# A nanobody against the FAS1 domain of ig-h3

The binder covers a largely helical surface on a FAS1 domain of bovine transforming growth factor-beta-induced protein ig-h3, where alanines and leucines lie among polar and charged residues.

Target sequence: TNNIQQIIEIEDTFETLRAAVAASGLNTLLEGDGQYTLLAPTNEAFEKIPAETLNRILGDPEALRDLLNNHILKSAMCAEAIVAGLSLETLEGTTLEVGCSGDMLTINGKPIISNKDVLATNGVIHFIDELL

Starting nanobody (VHH): QWQLVESGGGLVQAGGSLRLSCTASGFTFIDAPLGWYRQTAGNEREWVAFIYDDGNTVYADSVEGRFTISRDNAKNTVYLQMNSLKPEDTAVYYCAAIGRLFGSRRYAFYWGQGTPVTVSS

In silico complex, binder last:
């Protein structure tokens, strides 16, 4: 029954992520009423970045906001669709519909094996271990 | 644990100057920016300026050239000198820090309660 912001606040693997979200102001989006997919970098993902580089990114909120926006999709999508591609358009410009059915992803109604789906009241969270 | 206390806000006429102060306790500046945000009524909180422990600074485009951030490590204090103030600079100004906890490779974000600044035309 938690929204995306509440989930990242209680998960210990998202300690750096919630600081970045707060610094960028994106916490208001993630606690809102929309439907989103958050490709949530873990602490491990941030630790792959040299500390000096990460510190400079965290001190540039405009760059930080751009970085984090690359991790947010405007609709709830299960894990396999996000790994396969962050664009919903086909080669001819048509839209692929990705849905959730319990633990299972579907594309145009066809089920695929989901990986890690954490459901929120306003979307879906997928854990990733490197920044996009 | 972490405490950030802002001061120096007030009422000033357009074209004037103010100097804000923020005293921090309970954290280290190693690998961490310290700086300022502001928020106008009905809007999102907006980043203003940050300063690193090596003295490097970053400013928002809207304030570059008019605002100067500095720090006094002996007093654990960061300052924001605001010159050539405009009515659109009217906001509550918040001191903020993003820093590492003791013995951790993880970052935390913290800010204070804010100090209001009003720039009259």
């Amino acid at each position: 029954t938690n929204n995306i912001q509440q989930i990242i606040e209680i998960e210990d693997t998202f300690e750096t992520l919630r600081a970045a979200v707060a610094a960028s102001g994106l916490n208001t989006l993630l606690e809102g009423d929309g439907q989103y997919t958050l490709l949530a970098p873990t602490n491990e993902a941030f630790e792959k970045i040299p500390a000096e580089t990460l510190n400079r990114i965290l001190g540039d909120p405009e760059a930080l906001r751009d970085l984090l926006n690359n991790h947010i999709l405007k609709s709830a999508m299960c894990a396999e669709a996000i790994v396969a591609g962050l664009s919903l358009e086909t080669l001819e410009g048509t839209t692929l519909e990705v849905g959730c059915s319990g633990d299972m992803l579907t594309i145009n109604g066809k089920p695929i094996i989901s990986n890690k789906d954490v459901l929120a009241t306003n979307g879906v969270i997928h854990f990733i271990d490197e920044l996009l | 644990q972490w405490q950030l206390v802002e001061s120096g806000g007030g009422l000033v006429q357009a074209g004037g100057s103010l100097r804000l102060s923020c005293t921090a306790s309970g954290f280290t500046f190693i690998d961490a920016p310290l700086g300022w945000y502001r928020q106008t009524a009905g809007n999102e909180r907006e980043w203003v300026a940050f300063i690193y422990d090596d003295g490097n600074t970053v400013y928002a485009d809207s304030v570059e050239g008019r605002f100067t951030i500095s720090r006094d490590n002996a007093k654990n204090t960061v300052y924001l000198q605001m010159n050539s103030l405009k009515p659109e600079d009217t906001a509550v100004y918040y001191c903020a820090a993003i820093g590492r906890l003791f013995g951790s490779r993880r970052y935390a974000f913290y800010w204070g309660q804010g100090t209001p600044v009003t720039v009259s035309s």

All structures and binding outcomes here come from computed models of the complex, not from measurements. Residues are numbered sequentially along each chain, without an antibody numbering scheme, and belong to the binder unless assigned to the target. Each variant is built on and compared with the working design, the best so far.

## Asparagine at 54

Say we put asparagine in place of Asp54. Is the prediction a gain, a loss or no real change in binding?

A loss. Asp54, in CDR2, forms a salt bridge with target Arg56. Removing the charge may be the cause, but the variant cannot be placed reliably on the target, so its contacts are unknown.

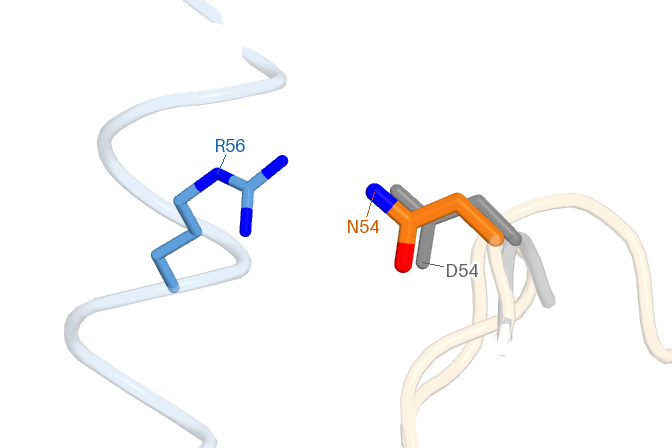
Asparagine (orange) in place of Asp54 (gray) near target Arg56 (blue), with the variant laid onto the earlier pose. In every panel, a dashed line is a polar contact in that particular model; the text counts only contacts that most of the models share.

## Tyrosine at 33, tryptophan at 107, serine at 108

What's the verdict on tyrosine in place of Pro33, tryptophan in place of Tyr107 and serine in place of Ala108?

Unfavourable, with weaker predicted binding. Originally Pro33 rests on target Gly59, Tyr107 lies against target Thr16, Leu54 and Leu58, and Ala108 grazes target Ala19. The bulkier rings may not fit, but the variant has no dependable pose and no single mutation can be blamed.

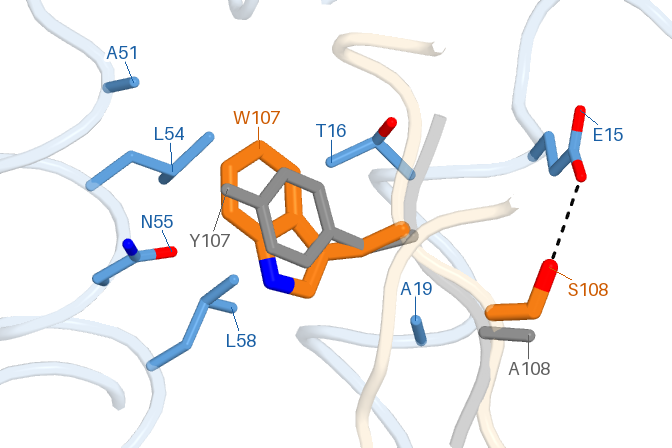
Tryptophan in place of Tyr107 and serine in place of Ala108, near target Thr16, Ala19 and Leu58.

## Asparagine at 33

Does asparagine in place of Pro33 give the target a stronger partner?

Yes, a far stronger one is predicted. Proline at this CDR1 position only leans on target Gly59. Asparagine keeps that contact and hydrogen-bonds to both the backbone and side chain of target Asn55, which probably explains the gain. This becomes the working design.

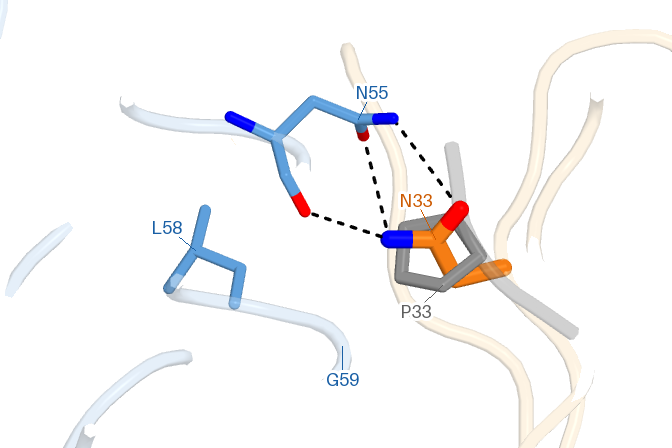
Asparagine in place of Pro33, near target Asn55, Leu58 and Gly59.

## Tyrosine at 34, asparagine at 54, leucine at 109

Suppose we combine tyrosine in place of Leu34, asparagine in place of Asp54 and leucine in place of Phe109. Gain, loss or no real change?

A predicted loss. Positions 34 and 54 make no consistent target contact in either design, and Leu109 covers target Ala19, Ala22 and Ala23 as phenylalanine does. Asn33 slips off target Gly59, but the contacts identify no culprit.

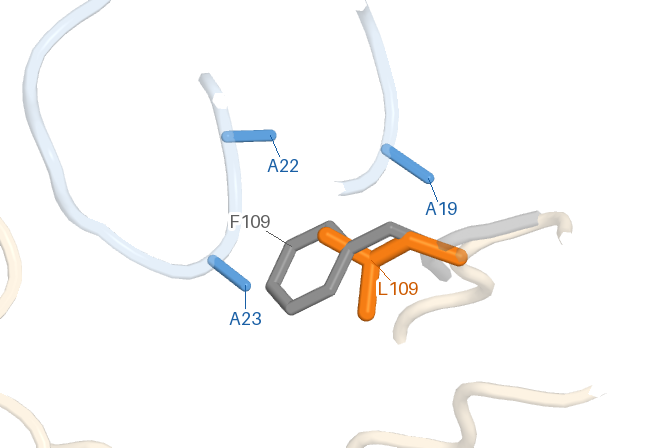
Leucine in place of Phe109, near target Ala19, Ala22 and Ala23.

## Proline at 108

What's the verdict on proline in place of Ala108?

Unfavourable, with far weaker modelled binding. Alanine brushes target Ala19, and proline adds only a glancing contact with target Glu15. Elsewhere, Asn33 loses its packing against target Gly59, as does Phe50 against target Pro61. Proline's constrained backbone may distort CDR3 and shift how the binder sits.

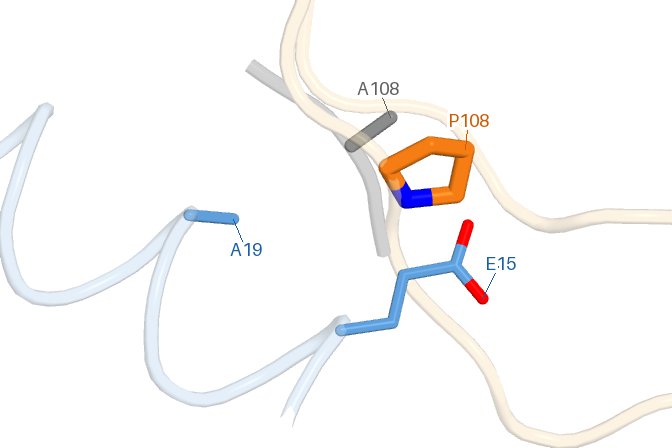
Proline in place of Ala108, near target Glu15 and Ala19.

## Leucine at 109

Does leucine in place of Phe109, on its own, make a stronger partner?

No, an equivalent one is predicted. The smaller CDR3 side chain keeps target Ala19 and Ala22 but misses target Ala23, and Asn33 leaves target Gly59. New hydrogen bonds, from Asp31's backbone to target Asn55 and from Tyr107 to the backbone of target Ala51, may compensate. Phe109 stays.

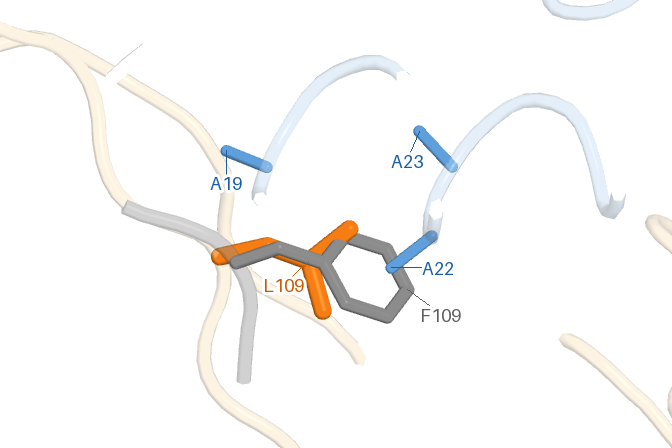
Leucine in place of Phe109, beside target Ala19, Ala22 and Ala23.

## Arginine at 50

Say we engineer arginine in place of Phe50. Gain, loss or no real change?

No real change is predicted. Both side chains reach from CDR2 to target Gly59 and Pro61. Arginine adds a salt bridge with target Asp60, while framework Glu44 stops packing against target Thr28. The cost of stripping water from the charges may cancel the bridge's benefit. Phe50 stays.

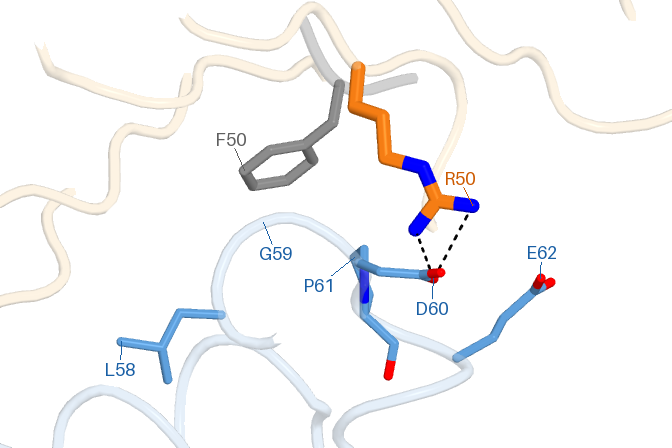
Arginine in place of Phe50, near target Gly59, Asp60 and Pro61.

## Threonine at 107

What's the verdict on threonine in place of Tyr107?

Unfavourable: computed binding weakens. This CDR3 tyrosine covers target Thr16, Leu54 and Leu58, and its backbone hydrogen-bonds to target Thr16. Threonine trades target Leu54 for target Ala19 and loses the bond. A small, polar side chain probably suits this mostly nonpolar patch less well.

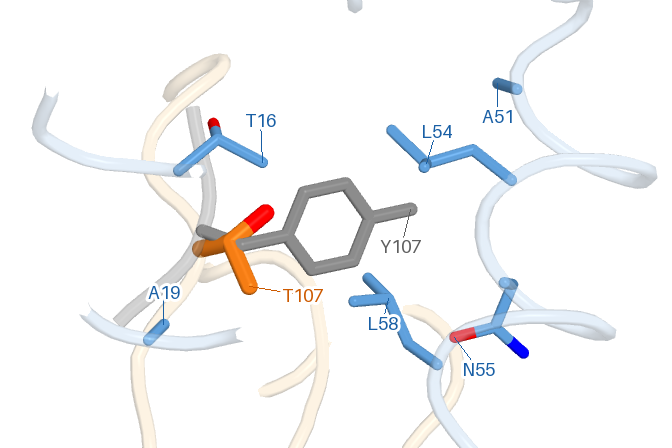
Threonine in place of Tyr107, near target Thr16, Ala19, Leu54 and Leu58.

## Histidine at 33, asparagine at 101, lysine at 105

Do histidine in place of Asn33, asparagine in place of Leu101 and lysine in place of Arg105 make a stronger partner?

Yes, a stronger one in the prediction. Histidine preserves the hydrogen bonding to target Asn55 and also packs against it, while Tyr107 gains a hydrogen bond to the same residue. In CDR3, Asn101 gives up leucine's contact with target Glu15, and Lys105 touches target Glu47 without arginine's salt bridge. Closer engagement of target Asn55 may outweigh those losses, though no mutation is isolated. All three enter the working design.

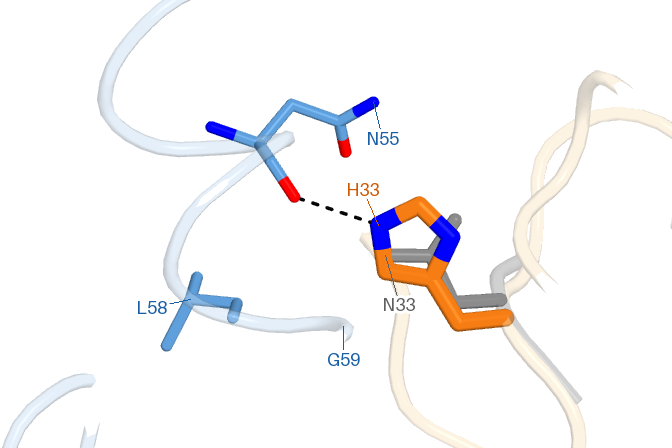
Histidine in place of Asn33, near target Asn55, Leu58 and Gly59.

## Tyrosine at 33, aspartate at 52, lysine at 53, threonine at 107

Take tyrosine in place of His33, aspartate in place of Tyr52, lysine in place of Asp53 and threonine in place of Tyr107. Gain, loss or no real change?

A predicted loss, in a different pose. Positions 33 and 53 surrender their hydrogen bonds to target Asn55, which Asp52 now engages, whereas Tyr52 held target Arg56. Tyr33 moves onto target Ala19 and Leu58, and Thr107 bonds to target Glu9 instead of target Thr16. Replacing several anchors together probably unseats the binder.

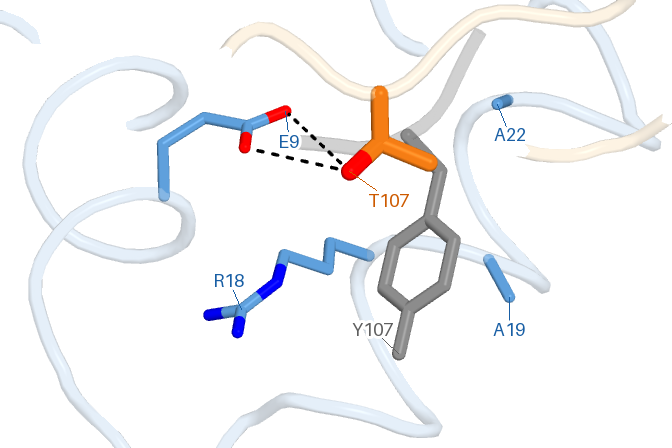
Threonine in place of Tyr107 near target Glu9, Arg18 and Ala22, with the old binder laid onto the new pose.

## Arginine at 105

What's the verdict on arginine in place of Lys105?

Neutral: predicted binding is about the same. Either positive side chain lies against target Glu47, and arginine's added hydrogen bond to that residue's backbone seems to count for little. Lys105 stays.

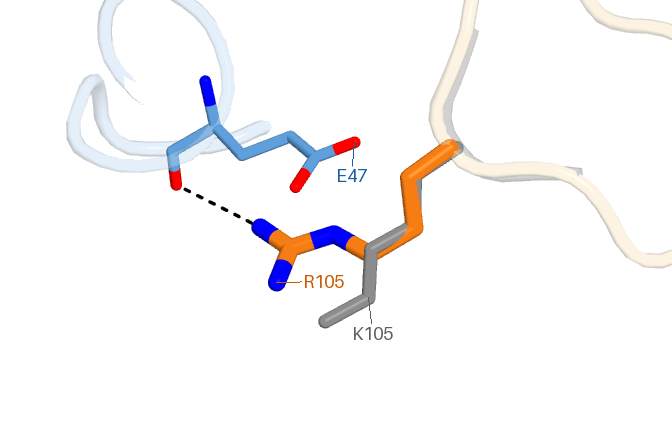
Arginine in place of Lys105, near target Glu47.

## Serine at 53, leucine at 101, arginine at 105

Would serine in place of Asp53, leucine in place of Asn101 and arginine in place of Lys105 give a stronger partner?

No, a far weaker one is expected. Ser53, in CDR2, loses aspartate's hydrogen bond to target Asn55, although Leu101 reaches target Glu15 and Arg105 bonds to the backbone of target Glu47. Since Arg105 alone is neutral, the lost bond is a plausible cause, but Leu101 or the combination could contribute.

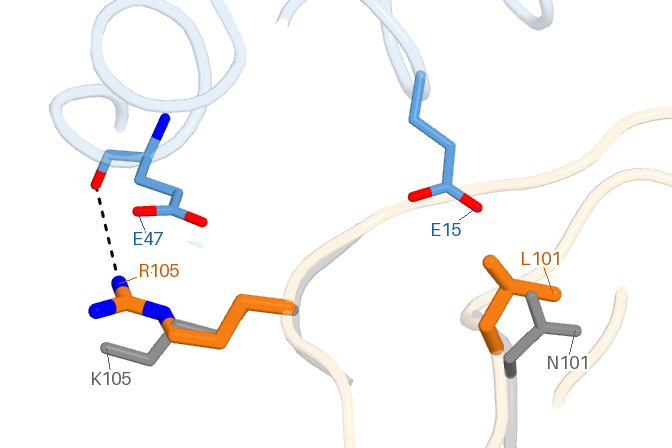
Arginine in place of Lys105 and leucine in place of Asn101, near target Glu15 and Glu47.

## Serine at 52

Say we put serine in place of Tyr52. Gain, loss or no real change?

A computed loss. This CDR2 tyrosine lies across target Arg56 and Gly59 and hydrogen-bonds to the arginine's backbone. Serine seems too short to substitute, merely skimming target Gly59. Framework Tyr37 also loses its packing against target Ala23.

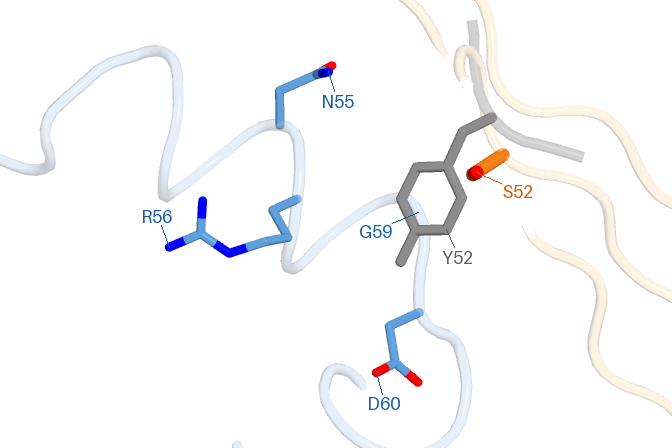
Serine in place of Tyr52, near target Arg56 and Gly59.

## Asparagine at 33 and 58, leucine at 101, valine at 107

What's the verdict on asparagine in place of both His33 and Val58, leucine in place of Asn101 and valine in place of Tyr107?

Favourable: predicted binding improves. Where Val58 in CDR2 hardly meets the target, asparagine hydrogen-bonds to the backbone of target Gly59 and rests on target Asp60. Asn33 maintains the bonds to target Asn55, though Asp53 and position 107 lose theirs, and position 101 still makes no lasting contact.

Val107 covers target Thr16, Ala19 and Leu58 as threonine did, but is nonpolar and keeps the backbone bond to target Thr16. Positions 58 and 107 could both contribute, and the credit cannot be divided. All four mutations enter the working design.

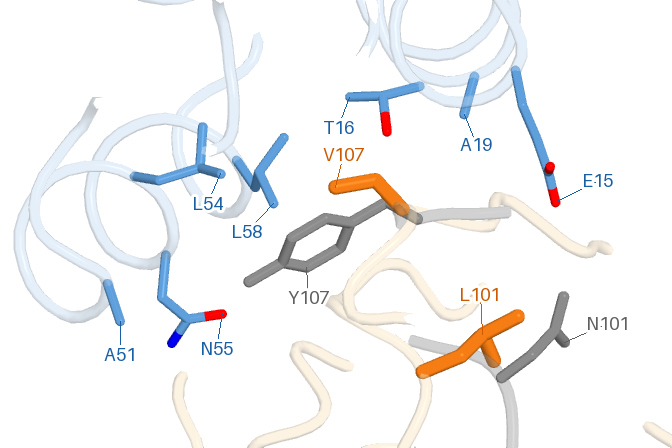
Valine in place of Tyr107 and leucine in place of Asn101, near target Glu15, Thr16, Ala19 and Leu58.

## Leucine at 109, alongside Val107

Does leucine in place of Phe109 make a stronger partner in this working design?

No, a weaker one is predicted. Leucine again misses target Ala23, and now Val107 also loses target Ala19. The mutation was neutral alongside Tyr107, so the phenyl ring may matter more when its neighbour is small, though the two backgrounds differ elsewhere too.

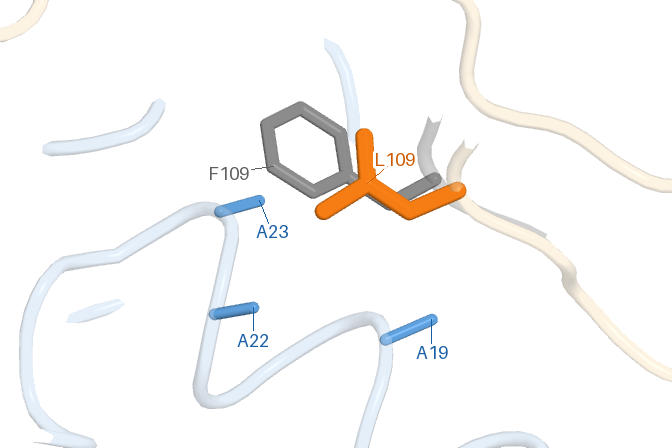
Leucine in place of Phe109, with target Ala19, Ala22 and Ala23.

## Valine at 58, tyrosine at 107, isoleucine at 109

Suppose we use valine in place of Asn58, tyrosine in place of Val107 and isoleucine in place of Phe109. Gain, loss or no real change?

A large predicted loss. Val58 lacks asparagine's hydrogen bond to target Gly59, Tyr107 exchanges target Ala19 for target Leu54, and Ile109 misses target Ala22. Tyr52 gains a bond to the backbone of target Gly59, apparently too little to offset the combined losses.

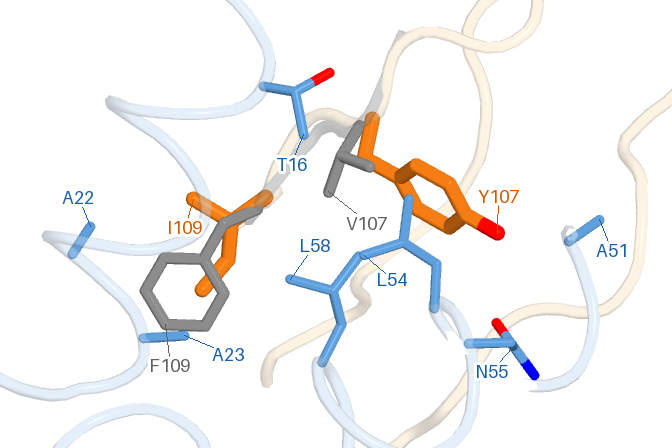
Tyrosine in place of Val107 and isoleucine in place of Phe109, near target Thr16, Ala22, Ala23 and Leu54.

## Isoleucine at 99

What's the verdict on isoleucine in place of Gly99?

Unfavourable, with far weaker expected binding. Glycine lightly touches target Asn55 and Leu58, whereas isoleucine finds no stable contact. Arg106 loses its salt bridge with target Glu47, Val107 its backbone bond to target Thr16, and Asn33 its contact with target Gly59. CDR3 probably needs glycine's smallness or flexibility here.

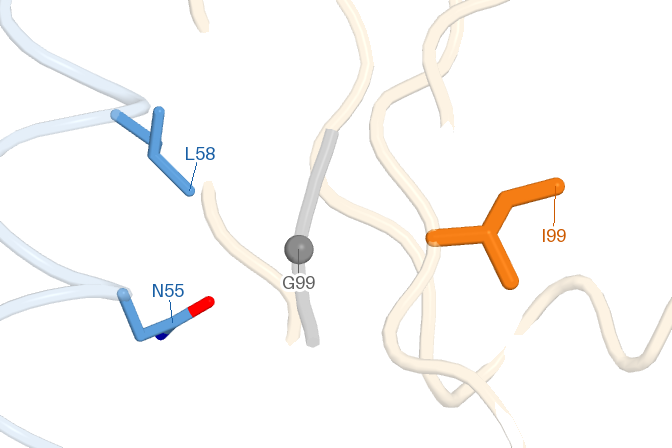
Isoleucine in place of Gly99, near target Asn55 and Leu58.

## What this target wants

The best design has asparagine in place of both Pro33 and Val58, lysine in place of Arg105 and valine in place of Tyr107. It is predicted to bind far better than the start, with a confidently modelled interface.

Its sequence: QWQLVESGGGLVQAGGSLRLSCTASGFTFIDANLGWYRQTAGNEREWVAFIYDDGNTNYADSVEGRFTISRDNAKNTVYLQMNSLKPEDTAVYYCAAIGRLFGSKRVAFYWGQGTPVTVSS

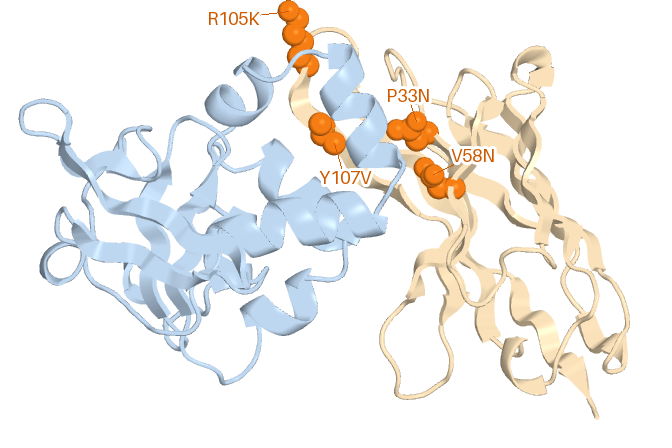
The final complex, with the target pale blue, the binder pale orange and side chains that differ from the start as orange spheres.

The predictions favour hydrogen-bonding partners along the target stretch from Asn55 to Asp60. The clearest case is position 33, where asparagine or histidine engages target Asn55. Tyr52 supplies a ring and a hydrogen bond at target Arg56, with Asp54 providing the opposite charge. Asn58 reaches the backbone of target Gly59, though its support comes only from combined mutations.

On the nonpolar patch, they favour Phe109 across target Ala19, Ala22 and Ala23, and valine or tyrosine at 107, with the backbone bonded to target Thr16. Nearby, Arg106, never varied, pairs with target Glu15 and Glu47. Position 50 tolerates phenylalanine or arginine, and position 105 lysine or arginine.

The predictions argue against proline at 108, bulk at 99, threonine at 107, shrinking Tyr52 or Phe109, and replacing several anchors at once. An added salt bridge or hydrogen bond does not by itself ensure better predicted binding.